Designing a Minibinder for a T9SS Sorting Domain

The target comes from a T9SS type A sorting domain-containing protein of a candidate division TA06 bacterium. Its site spans several beta strands and adjoining loops, mixing hydrophobic side chains with lysines.

Target sequence: MGQNAPNPFKQLTTINYQLPQAGQVSLKIYNIAGQAVRTLVDEDKKVGSYEVVWDGKDESGQAVATGVYLYQIKAGKQGDIKKMIMLK

Starting binder, 90 residues: GRSLDEDYRLVNIRVKTENGRVRYFIVLDEDGDGKDDKEIEITEEKFAKLIELLDYDLVELNRLPDSISDEEIRAFFSAMFDLFKNILNQ

The two are predicted to dock like this:
């Protein structure tokens, strides 16, 4: 999984990932206290390369505060976690 | 009192830009009431140290053979809170 771009971001950021084997994919956003903020992907996907956009909003549709956030992709037991910075 | 406290934790690191000047803050949840109770300005040096610790933590998490659950992420950062406090108290 690549670093989100742009980073830092103000409105939208794109996360790219590759799925080398078909299976269930989960991609979630967390704050630095480890609380889940948004689920962007939670579904079965085929092998391929994917882009997903985060609009800086939580599950309720509210804009999150500025600051440092984490995102993790999970595909089976494999995963990758990175940080991103939201500005306003 | 004493500092730290069972209900006191770091919930955000904020960066604000104003006219090309960058200011850095931490956000602490005192009491565990679920609100951002206190925003404290920190130096660029402390911000850099906090980010370095976070980057180190992420590297270590990515070396694990398995992905981590939401609960494991929360437990990991809760356990690292004492190190964040040491940086903040410098």
């Amino acid at each position: 999984m690549g670093q989100n771009a742009p980073n830092p971001f103000k409105q939208l950021t794109t996360i790219n990932y590759q799925l080398p084997q078909a299976g269930q994919v989960s991609l979630k956003i967390y704050n630095i206290a480890g609380q889940a903020v948004r689920t962007l992907v939670d579904e079965d996907k085929k092998v391929g390369s994917y882009e997903v956009v985060w609009d800086g909003k939580d599950e309720s549709g509210q804009a999150v505060a500025t600051g440092v956030y984490l995102y993790q992709i999970k595909a089976g037991k494999q995963g990758d976690i990175k940080k991103m910075i939201m500005l306003k | 009192g004493r500092s730290l406290d069972e209900d006191y934790r770091l919930v955000n690191i904020r960066v604000k830009t104003e006219n090309g000047r960058v200011r850095y803050f931490i956000v602490l949840d005192e009491d565990g009431d679920g609100k951002d109770d206190k925003e404290i300005e920190i130096t660029e040096e402390k911000f850099a140290k906090l980010i370095e610790l976070l980057d180190y933590d992420l590297v270590e998490l990515n070396r694990l053979p398995d992905s981590i659950s939401d609960e494991e992420i929360r437990a990991f950062f809760s356990a690292m809170f004492d190190l964040f406090k040491n940086i903040l108290n410098q």

Nothing here was measured: all structures and binding effects are model predictions. Each variant is built on and compared with the working design, the best so far. Edited positions always belong to the binder.

Problem: Binder Asp55 salt-bridges target Lys83, Asn62 hydrogen-bonds target Asp80 and the Ile81 backbone, and Ser67 contacts target Lys74 and Lys77. What does D55N+N62M+S67N do?

Solution: It is predicted to impair binding severely, and no reliable pose emerges. Losing both a charge pair and Asn62's hydrogen bonds may be responsible, though the edits cannot be separated.

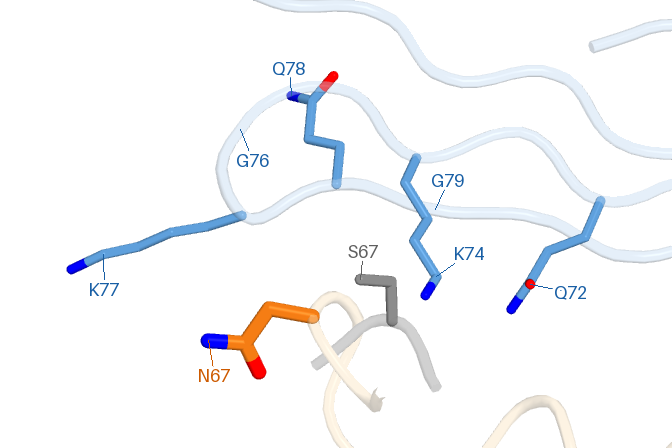
S67N near target Lys74 and Lys77, with the old side chain gray, the new one orange and target residues blue. Only one of the repeated predictions is pictured each time, with dashes for its possible hydrogen bonds; the text follows the consensus of the predictions, so the two can differ.

Problem: Asn12, on the binder's first strand, hydrogen-bonds the backbone of target Thr66 and Val68. How does N12V fare?

Solution: It underperforms in silico, and its placement is uncertain. Valine has no side-chain amide, so it probably leaves those backbone groups without a partner.

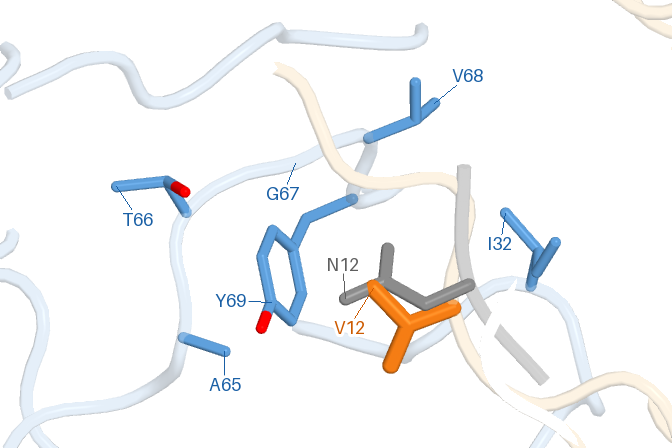
N12V beside target Thr66 and Val68.

Problem: Binder loop residue Asp66 rests against target Lys77, while Asp70, on the second helix, salt-bridges target Lys28 and hydrogen-bonds Tyr30. What follows from D66E+D70Y?

Solution: The pair is predicted to impair binding and yields no trustworthy complex. D66E keeps its charge, making the loss of Asp70's carboxylate the likelier, unproven cause.

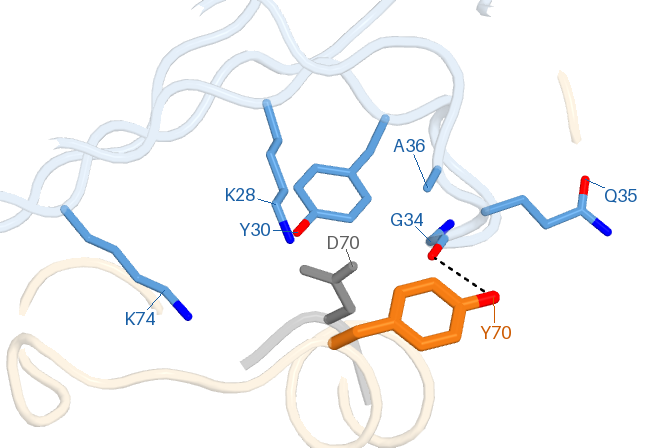
D70Y near target Lys28 and Tyr30.

Problem: Asn62, on the binder's first helix, bonds to target Asp80 and Ile81. What about N62F alone?

Solution: It underperforms badly in silico, with no dependable pose. Like methionine earlier, phenylalanine cannot replace the amide's hydrogen bonds, suggesting that this spot needs a polar group.

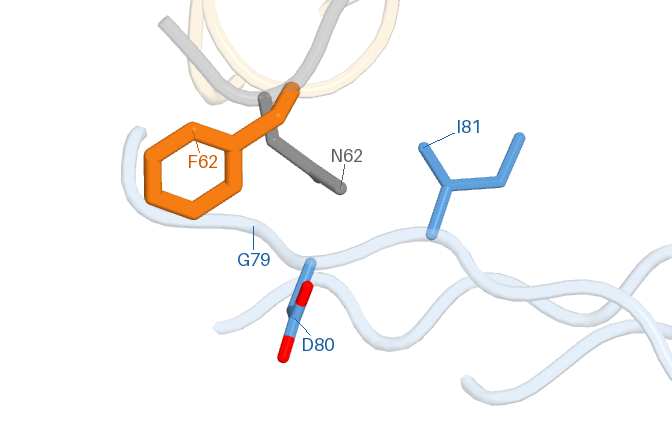
N62F, overlaid on the earlier pose, near target Asp80 and Ile81.

Problem: How does N12W affect the binder's link to the backbone of target Thr66 and Val68?

Solution: The edit is predicted to impair binding, and the docking is unresolved. Since small valine and large tryptophan both lose ground, asparagine's bonding geometry probably matters more than size.

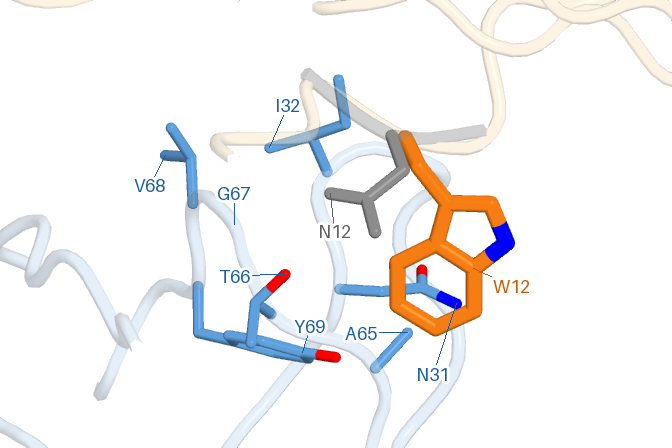
N12W beside target Thr66, Gly67 and Val68.

Problem: Binder Leu54 packs against target Leu70 and Lys83, Asp70 engages target Lys28 and Tyr30, and Ile73 also touches Tyr30. What does L54A+D70E+I73T do?

Solution: It underperforms heavily in silico and cannot be placed with confidence. Two hydrophobic side chains shrink and the acid lengthens, any of which could spoil the fit.

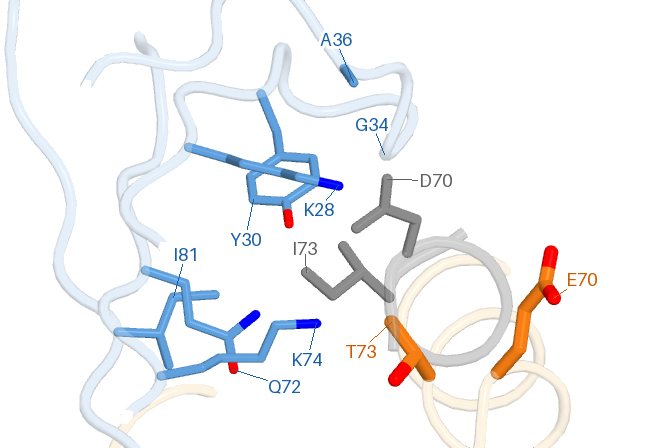
D70E and I73T, overlaid on the earlier pose, near target Lys28, Tyr30 and Ile81.

Problem: Binder loop residue Ile68 hydrogen-bonds target Gln72 through its backbone. What happens with I68R?

Solution: Predicted binding is essentially unchanged, so the working design stands. Arg68's backbone bonds to target Lys74 instead, and binder Ser67 loses its backbone bond with target Lys77. The loop seems able to trade contacts.

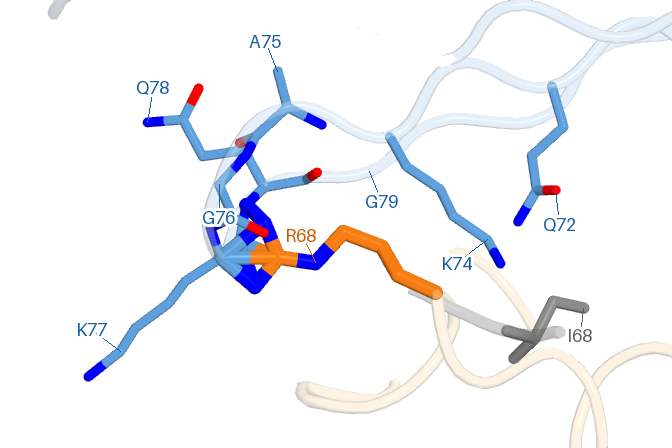
I68R near target Gln72, Lys74 and Lys77.

Problem: Binder Leu4, in a loop, has no stable contact with the target. Does L4F matter?

Solution: The variant ties in silico and is set aside. Phe4 makes no lasting contact either, which likely explains the tie.

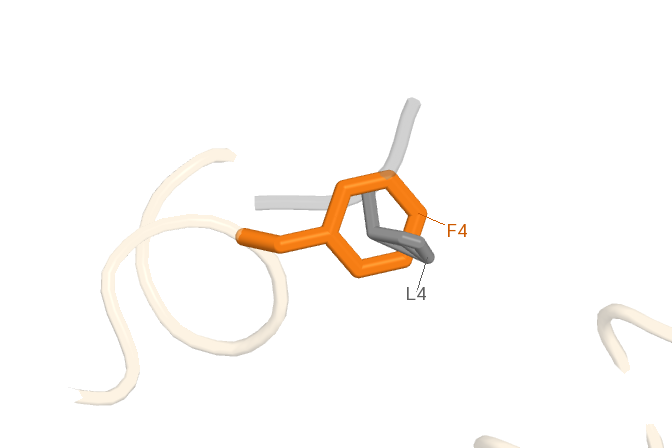
L4F, with the old binder overlaid on the new pose and no target residue near enough to draw.

Problem: Binder Asn12 bonds to target Thr66 and Val68, Ser67 meets target Lys74 and Lys77, and Ile73 lies against target Tyr30. How does N12M+S67W+I73W fare?

Solution: It is predicted to impair binding greatly, leaving no credible pose. The Asn12 amide is gone again, and two bulky tryptophans may add crowding.

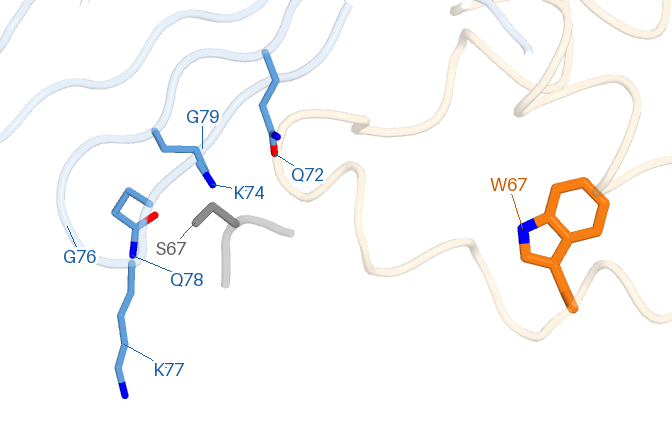
S67W, overlaid on the earlier pose, near target Lys74 and Lys77.

Problem: Arg9, on the binder's first strand, grazes target Ala33. What does R9Q change?

Solution: Predicted binding stays level, and the edit is not kept. Gln9 only brushes target Ala33 and Gln35, so charge here appears to matter little.

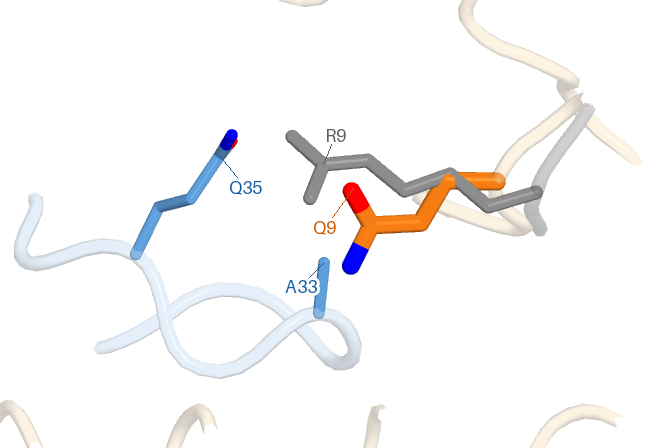
R9Q near target Ala33 and Gln35.

Problem: Val15, farther along that strand, packs against target Leu87. What about V15L?

Solution: It outperforms in silico and becomes the working design. Leu15 keeps that contact and adds a backbone hydrogen bond to target Thr66. Its longer side chain may reach Leu87 more comfortably, letting the strand settle.

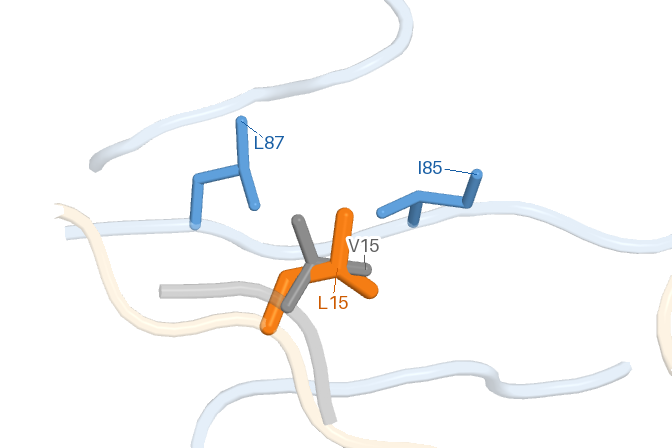
V15L near target Ile85 and Leu87.

Problem: Binder Ile13 packs against target Ile32 and Val68 and pairs with Val68's backbone. Lys16 has no steady contact, and Leu58 covers target Leu70, Ile81, Lys82 and Lys83. What does I13A+K16E+L58I do?

Solution: It is predicted to improve binding, and all three edits carry forward. Ala13 keeps only the backbone bond, Glu16 stays unengaged, and Ile58 gives up Lys82. Binder Leu54 shifts from target Lys83 to Ile32, while binder Asn62 and Ile68 gain packing against target Ile81. This repacking may explain the gain, but no edit is isolated.

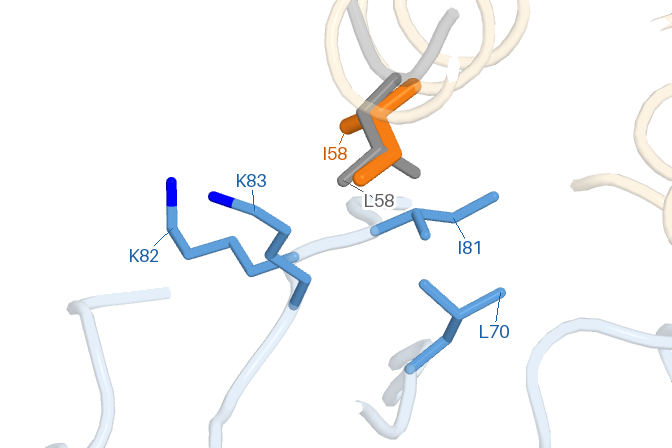
L58I among target Leu70, Ile81, Lys82 and Lys83.

Problem: Binder Val11 skims the target loop around Ala33, Ile51 skims target Val68 and Lys83, and Arg74 lies against target Gly34. How does V11A+I51V+R74L fare?

Solution: It underperforms by a wide margin in silico. Ala11 and Val51 still touch lightly, Leu74 keeps Gly34, and binder Ile73 moves from target Ile81 to Gly34. These small shifts do not explain so large a drop.

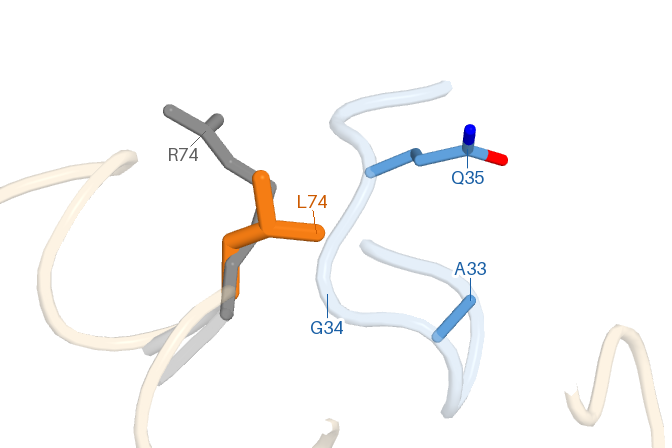
R74L near target Ala33, Gly34 and Gln35.

Problem: Binder Leu54 now packs against target Ile32, and binder Phe81, on the second helix, has no persistent target contact. What follows from L54I+F81A?

Solution: The pair is predicted to improve binding and joins the working design. Ile54 keeps Ile32, which binder Phe77 now reaches too, while Ala81 stays off the target. Removing a bulky ring may let the helices repack, though either edit could be responsible.

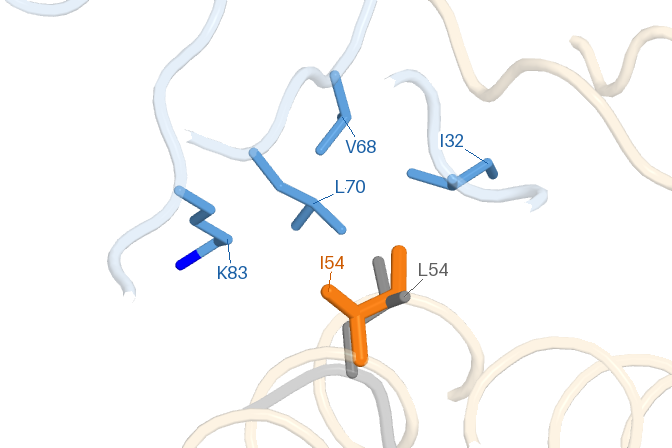
L54I near target Ile32, Val68 and Leu70.

Problem: Binder Ile51 grazes target Val68 and Lys83, Leu61 packs against target Ile81, and Asp70 holds target Lys28 and Tyr30. What does I51L+L61Y+D70N do?

Solution: It is predicted to impair binding sharply. Leu51 still grazes, and Tyr61 adds a hydrogen bond to target Gln72. Asn70 keeps the Tyr30 hydrogen bond but loses the salt bridge. Binder Ile58 trades target Leu70 for Lys82, and Asn62 stops packing against target Ile81. The lost charge pair and packing plausibly outweigh the new bond.

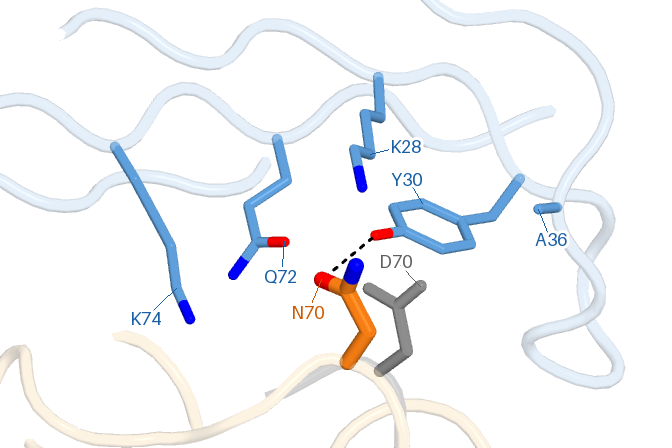
D70N near target Lys28 and Tyr30.

Problem: Binder Ala13 pairs with the backbone of target Val68, Asp55 salt-bridges target Lys83, and Ile58 covers target Leu70, Ile81 and Lys83. What about A13K+D55R+I58E?

Solution: It underperforms drastically in silico, without a convincing pose. Arg55 probably repels Lys83, and the other edits put charges near hydrophobic surface. Their individual shares are unknown.

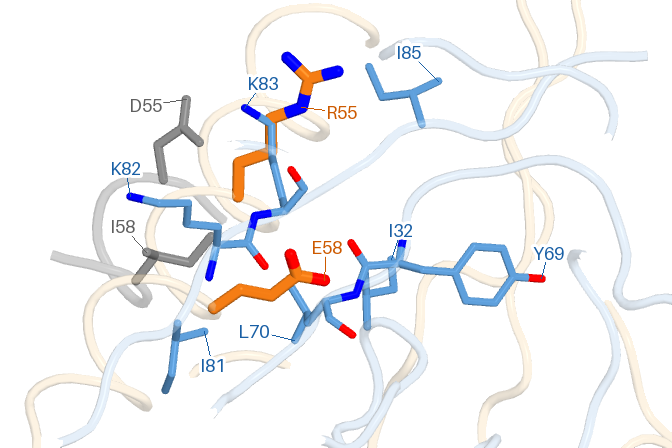
I58E and D55R, overlaid on the earlier pose, near target Leu70, Ile81 and Lys83.

The best design carries I13A+V15L+K16E+L54I+L58I+F81A. It far outperforms the start in silico, with a confidently predicted interface.

Final binder: GRSLDEDYRLVNARLETENGRVRYFIVLDEDGDGKDDKEIEITEEKFAKLIELIDYDIVELNRLPDSISDEEIRAFFSAMADLFKNILNQ

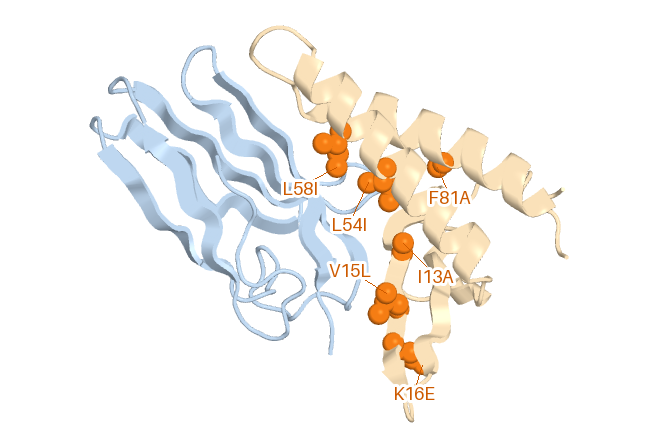
The final complex, target pale blue and binder pale orange, with changed side chains as orange spheres.

The predictions favor a binder that pairs a strand with target Val68, where alanine suffices at position 13, and keeps Asn12 and Asn62 for hydrogen bonds to the target backbone. Single edits support both asparagines, as well as leucine at 15 against target Leu87. Binder Leu10, Ile54, Ile58, Leu61, Ile73 and Phe77 provide hydrophobic cover for target Ile32, Leu70, Ile81 and Tyr30. Binder Asp55 and Asp70 complement target Lys83 and Lys28, although the evidence for them comes from combined edits.

Binder positions 4, 9 and 68 tolerate the substitutions tried. The predictions argue against replacing either asparagine with a hydrophobic residue and, less directly, against removing those acids or placing charge on the hydrophobic patch.